# Designing a minibinder for the PH domain of docking protein 2

How can a small helical protein grip a surface that mixes oily side chains, opposite charges and exposed backbone? This site on the PH domain of human docking protein 2 poses that problem: nonpolar groups benefit from burial, but polar groups need new partners when they lose water.

Target sequence: GAVKQGFLYLQQQQTFGKKWRRFGASLYGGSDCALARLELQEGPEKPRRCEAARKVIRLSDCLRVAEAGGEASSPRDTSAFFLETKERLYLLAAPAAERGDWVQAICLLAF

Starting binder, 83 residues: QPPDERYFRDPKHRMLFLLLAKLAEFGMSEDEAERRVVRFAADLRVPVSPEFLRVVRRMYRRFRALAGGGRSSRELFEAVVRQ

The target offers nonpolar L63, C107 and F111 alongside charged R64, E84 and K86. The binder meets them mainly with helices 2 and 3. All structures and binding outcomes here are computed from modelled interfaces, not measured. Each variant is built from, and compared with, the parent sequence, meaning the best design so far.

## 1. F26→W

Binder F26, on helix 2, rests against target L63 and K86. What does a larger ring do?

Prediction: Binding is essentially unchanged, so the parent sequence stays. W26 keeps both contacts and adds target D61, apparently for little gain.

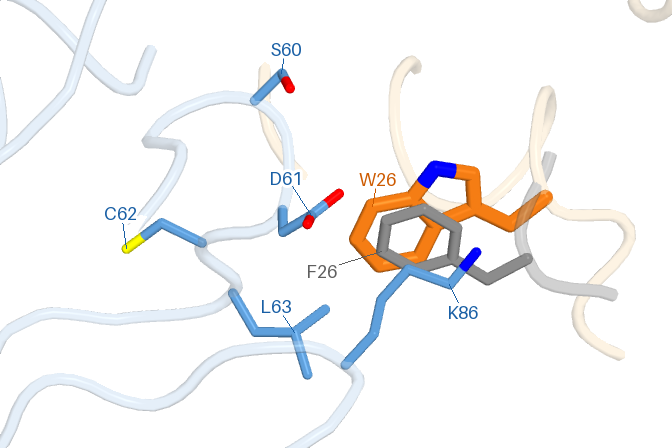
F26→W near target D61, L63 and K86, with the old side chain gray, the new one orange and target residues blue. Throughout, dashed lines are the polar contacts of just the one model drawn; the discussion ignores those that don't recur across predictions.

## 2. K22→R

Binder K22, on helix 2, hydrogen-bonds to the backbone of target L59, C62 and A110 and touches F111. How does arginine compare?

Prediction: Binding is improved, and this variant becomes the parent sequence. R22 keeps those bonds and adds one to the backbone of target S60, while binder M15 gains target L108. Engaging more backbone oxygens probably helps.

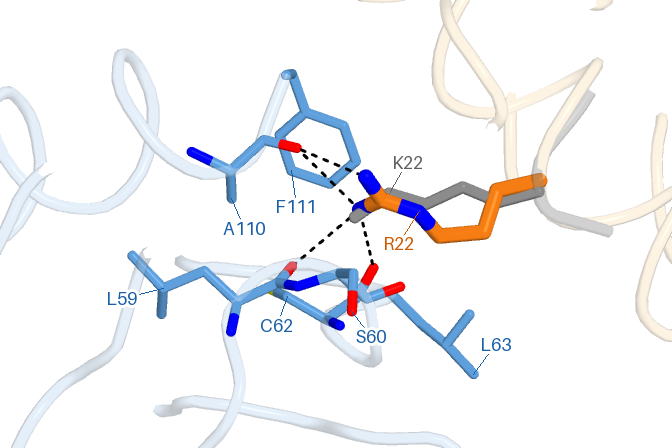
K22→R with target L59, S60, C62 and A110.

## 3. R22→K/F26→R/R74→A

Binder R22 bonds to the target backbone, F26 contacts target L63 and K86, and binder R74, on helix 5, bonds to the backbone of target F111. What if all three change?

Prediction: Binding is about unchanged, and the parent sequence is kept. The binder sits differently, with K22 bonding to the backbone of target L108 and R26 to that of F111. A74 has no lasting contact. The new bonds may offset those lost.

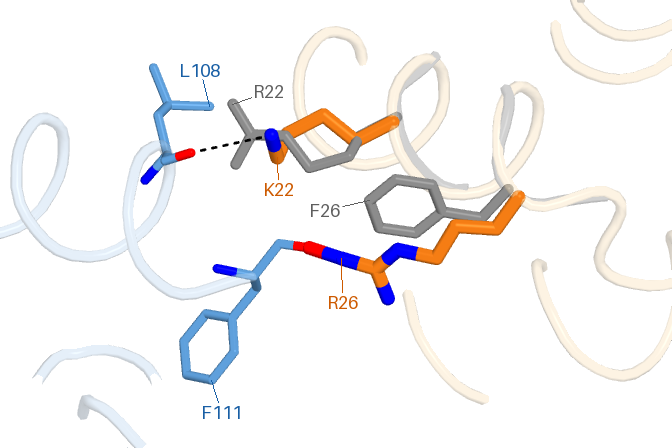
R22→K/F26→R, designs superposed, with target L108 and F111.

## 4. L19→I/R22→Y/R74→K

Binder L19, on helix 2, lies against target L63 and F111, while binder R22 and R74 donate bonds to the target backbone. How do isoleucine, tyrosine and lysine fare?

Prediction: Binding is greatly reduced, and the binder cannot be placed reliably. Losing arginine's hydrogen bonds at 22 is a plausible cause, though no change is isolated.

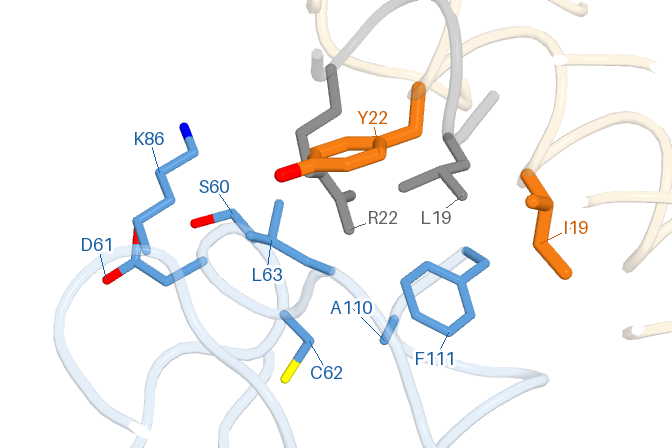
R22→Y/L19→I with target C62, L63, A110 and F111.

## 5. F26→I

The ring of binder F26 spans target L63 and K86. What happens with a smaller, branched side chain?

Prediction: Binding is improved, and I26 joins R22 in the parent sequence. I26 keeps only target K86, which binder R22 now also touches, and binder D43 loses its salt bridge to target R64. These contacts do not readily explain the gain.

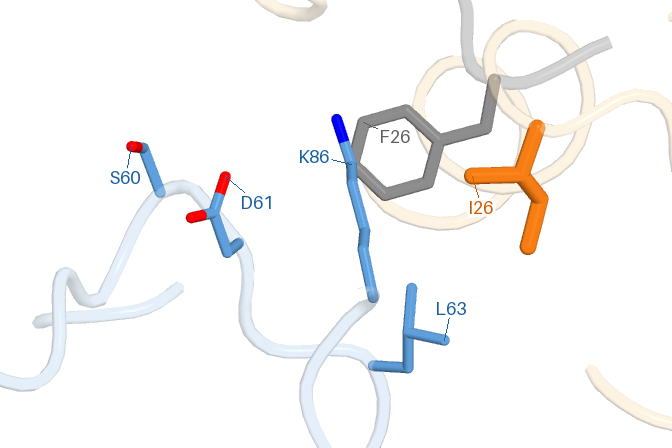
F26→I with target L63 and K86.

## 6. M15→Q/L18→F/I26→Y

On helix 2, binder M15 and L18 touch target F111, and I26 touches target K86. What do an amide and two rings bring?

Prediction: A large reduction in binding. In a different binding arrangement, Q15 bonds to the backbone of target V65, Q15 and F18 touch target F111, and Y26 has no steady partner. Together the changes seem to disfavor the earlier fit.

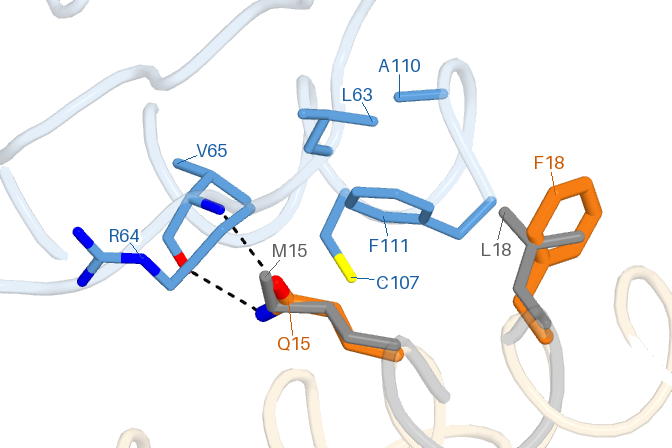
M15→Q/L18→F, designs superposed, with target V65 and F111.

## 7. R22→Q/E25→Y/F40→I

Binder R22 bonds to the target backbone, E25 on helix 2 grazes target K86, and F40 on helix 3 covers target C107 and F111. What follows from replacing them?

Prediction: Binding is sharply reduced, with no dependable model of the complex. Removing the charge at 22 or the ring at 40 could each contribute.

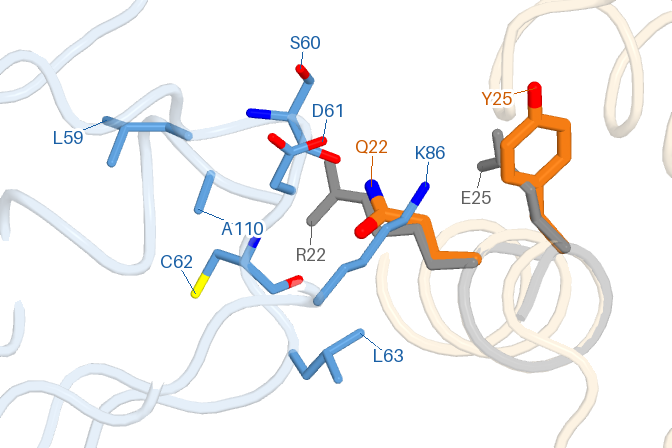
R22→Q/E25→Y, designs superposed, with target L59, S60, C62 and K86.

## 8. L19→F/I26→T/R36→K

Binder L19 contacts target L63 and F111, I26 contacts target K86, and R36 on helix 3 forms a salt bridge with target E84. How does this combination perform?

Prediction: Binding is greatly reduced. The binder shifts: F19 keeps only target F111, while T26 and K36 lack steady contacts. A new salt bridge from binder K12 to target E67 apparently cannot compensate.

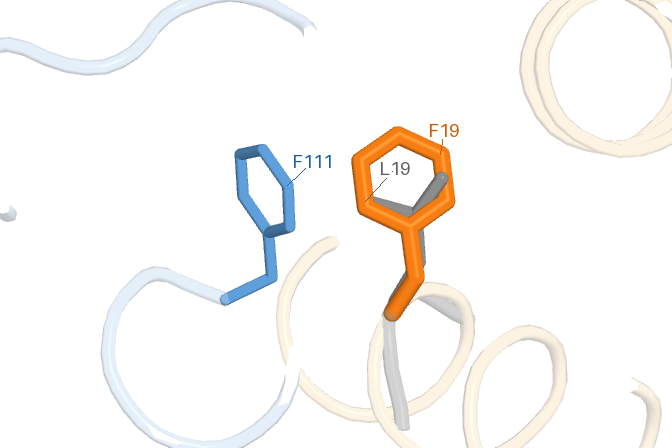
L19→F, designs superposed, with target F111.

## 9. L19→Y

Binder L19 nestles against target L63 and F111. What does tyrosine alone do here?

Prediction: Binding is reduced by a wide margin, and no reliable placement emerges. A bulky ring tipped with a hydroxyl probably fits poorly against these nonpolar residues.

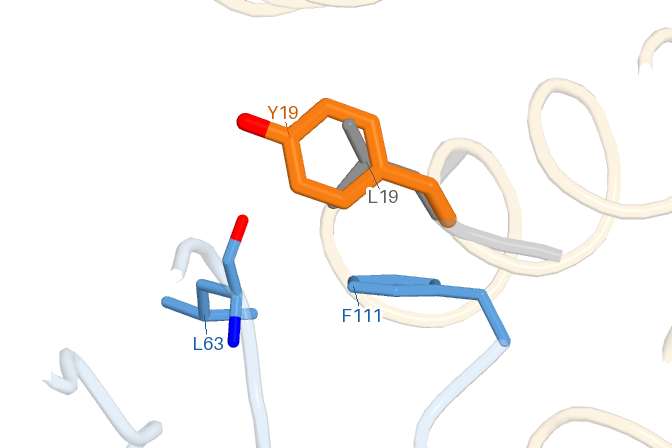
L19→Y, designs superposed, with target L63 and F111.

## 10. R36→W

Binder R36 pairs with target E84. What if an aromatic surface replaces its charge?

Prediction: Binding is greatly reduced, leaving the binder's position uncertain. Tryptophan cannot form the salt bridge, which suggests that the pair matters, although the ring's bulk may also interfere.

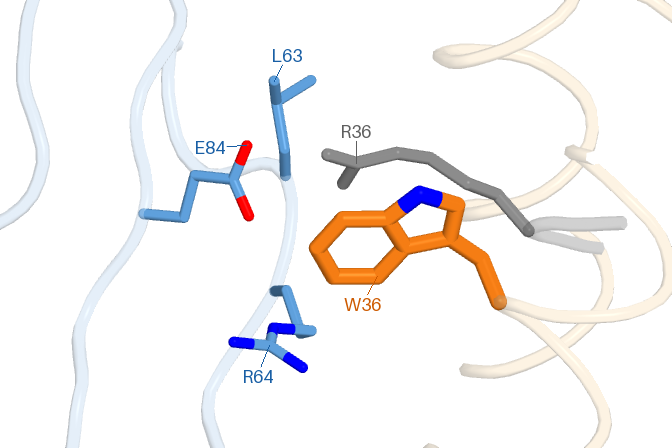
R36→W with target L63, R64 and E84.

## 11. R22→L

Besides its backbone bonds, binder R22 leans on target S60, K86 and F111. How does a purely nonpolar residue compare?

Prediction: Binding is steeply reduced, without a trustworthy structure for the complex. Leucine's side chain donates no hydrogen bonds, so arginine's polar tip is likely what is missed.

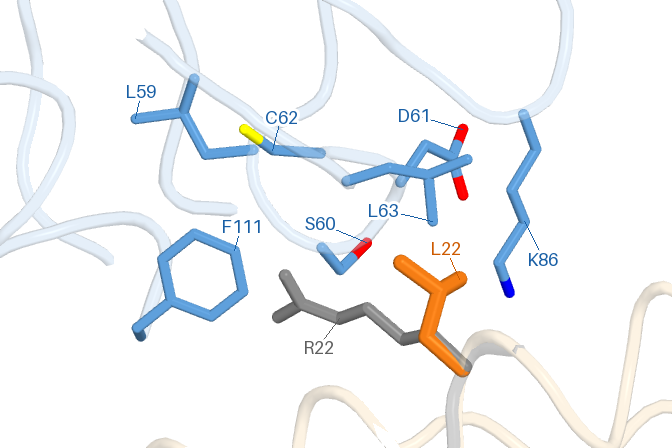
R22→L, designs superposed, with target L59, S60, C62 and F111.

## 12. L19→S/E25→Q/S73→A

Binder L19 touches target L63 and F111, while binder E25 and S73, the latter on helix 5, only brush target K86. What is the effect of changing them together?

Prediction: Binding is roughly unchanged, so the parent sequence stands. S19 hydrogen-bonds to the backbone of target L63, Q25 stays peripheral and A73 has no steady contact. Binder D43 regains its salt bridge with target R64. These polar contacts may make up for lost packing.

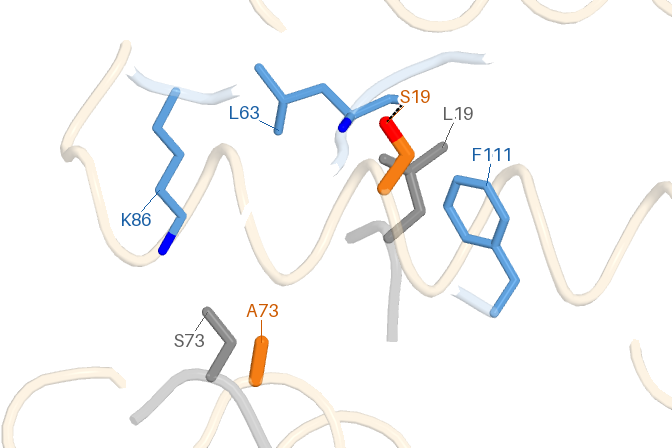
L19→S/S73→A with target L63, K86 and F111.

## 13. E25→W

Binder E25 scarcely reaches target K86. What does a large ring do at this edge?

Prediction: Binding is reduced. W25 settles against target K86, but binder R22 loses both its contact there and its bond to target L59. The added packing may come at the expense of more useful interactions.

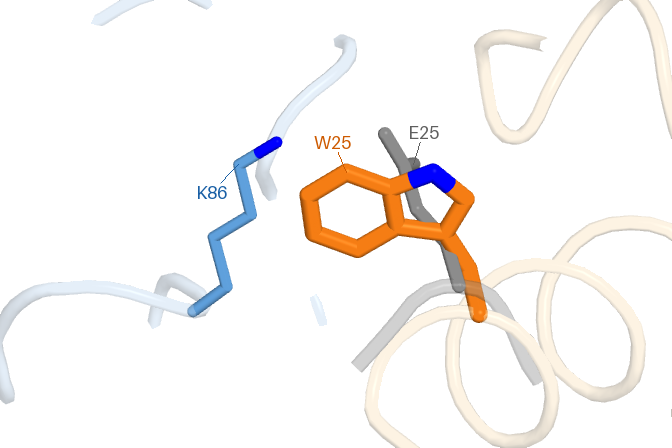
E25→W with target K86.

## 14. I26→Q/R36→K/R39→N

Binder I26 touches target K86, R36 pairs with target E84, and R39 on helix 3 lies near the likewise positive target R64. How does this set of polar replacements fare?

Prediction: Binding is strongly reduced. The binder docks differently, and none of the new residues holds a steady contact. Any relief of charge repulsion seems outweighed by the lost interactions.

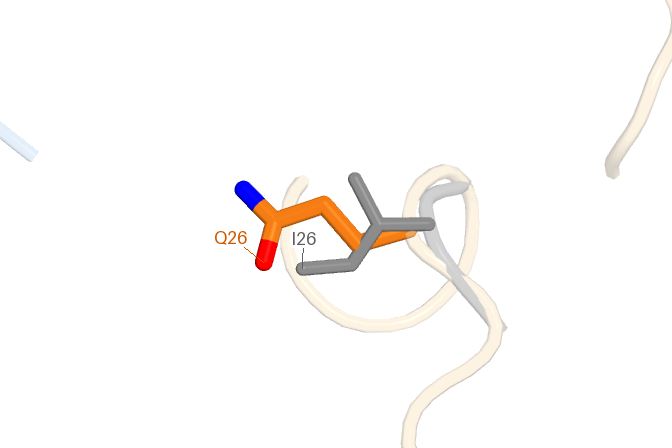
I26→Q, designs superposed, with no target residue near enough to draw.

## 15. L23→K/E25→H/R36→S

Binder L23, on helix 2, contacts target L63, E25 skims target K86, and R36 bridges to target E84. What do lysine, histidine and serine do in their places?

Prediction: Binding is greatly reduced, and the model finds no convincing arrangement. A charge beside target L63 and the loss of the salt bridge are both possible causes.

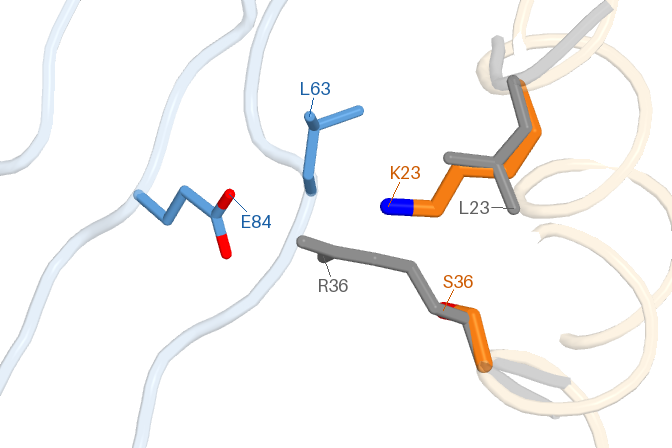
R36→S/L23→K, designs superposed, with target L63 and E84.

## 16. Q1→G/L18→V/R22→K

Binder Q1 sits in a loop without steady target contact, L18 touches target F111, and R22 bonds to the backbone of target L59, S60, C62 and A110. What if all three get smaller?

Prediction: Binding is improved, and all three changes enter the parent sequence. K22 keeps all those bonds and lies against target L63 and F111. V18 still touches target F111, and G1 remains free. No single change can be credited, but lysine evidently can reach target S60 in this setting.

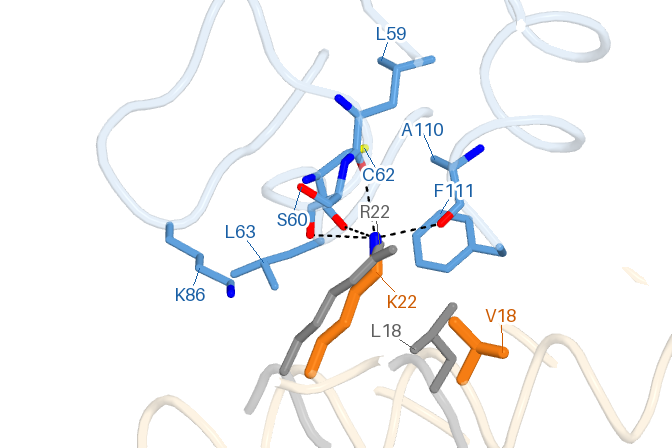
R22→K/L18→V with target L59, S60, C62, A110 and F111.

## 17. K22→Y/I26→W/R39→D

Binder K22 bonds to the target backbone, I26 touches target K86, and R39 lies against target R64. What comes of two rings and a charge reversal?

Prediction: Binding is greatly reduced, with no reliable placement. D39 could in principle attract target R64, but losing the charged donor at 22 may dominate, consistent with variant 11.

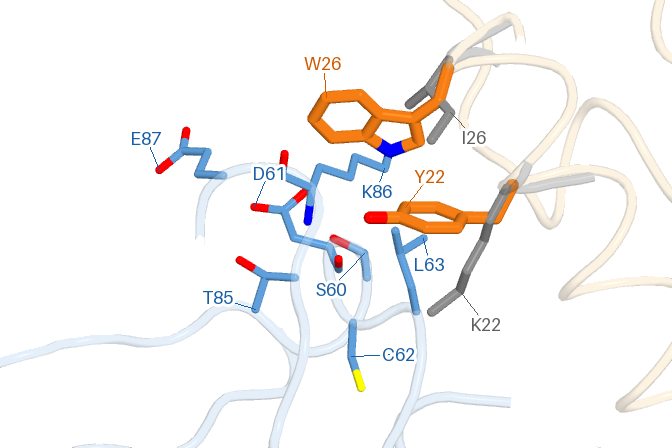
K22→Y/I26→W, designs superposed, with target S60, C62, L63 and K86.

## The resulting design

Variant 16 is the best overall, with predicted binding greatly improved over the start. Its net changes are Q1→G/L18→V/F26→I, since position 22 has returned to lysine.

Final sequence: GPPDERYFRDPKHRMLFVLLAKLAEIGMSEDEAERRVVRFAADLRVPVSPEFLRVVRRMYRRFRALAGGGRSSRELFEAVVRQ

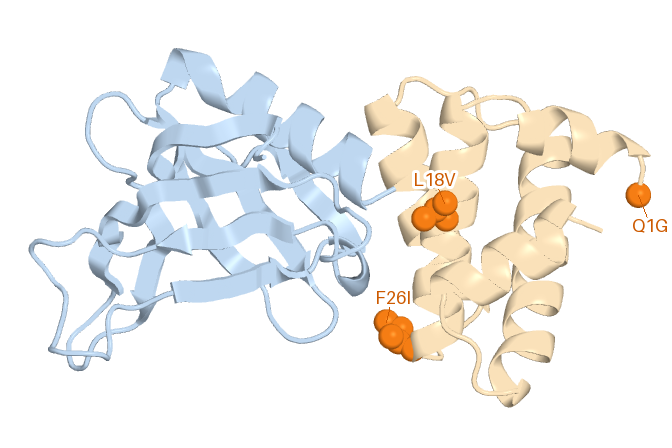
The final complex, with the target pale blue, the binder pale orange and side chains that differ from the start as orange spheres.

## What this target wants from a binder

The predictions favor a long, positive hydrogen-bond donor at binder position 22, facing the backbone of target L59, S60, C62 and A110. Lysine and arginine both serve, whereas every variant with a neutral residue there has much weaker predicted binding. They also favor arginine at 36, opposite target E84. Lysine at 36 appears only alongside other changes, so its own effect is unresolved.

Binder M15, V18, L19 and F40 supply the nonpolar cover for target L63, C107 and F111. Position 19 seems to need modest size: leucine fits, and serine is tolerated in one combination. Beside target K86, the models prefer isoleucine to phenylalanine at 26 and retain glutamate at 25, which forms a salt bridge with that lysine in the final design.

The predictions argue against aromatic residues at 19, tryptophan at 25 or 36, and any change that trades the backbone bonds of position 22 for nonpolar bulk.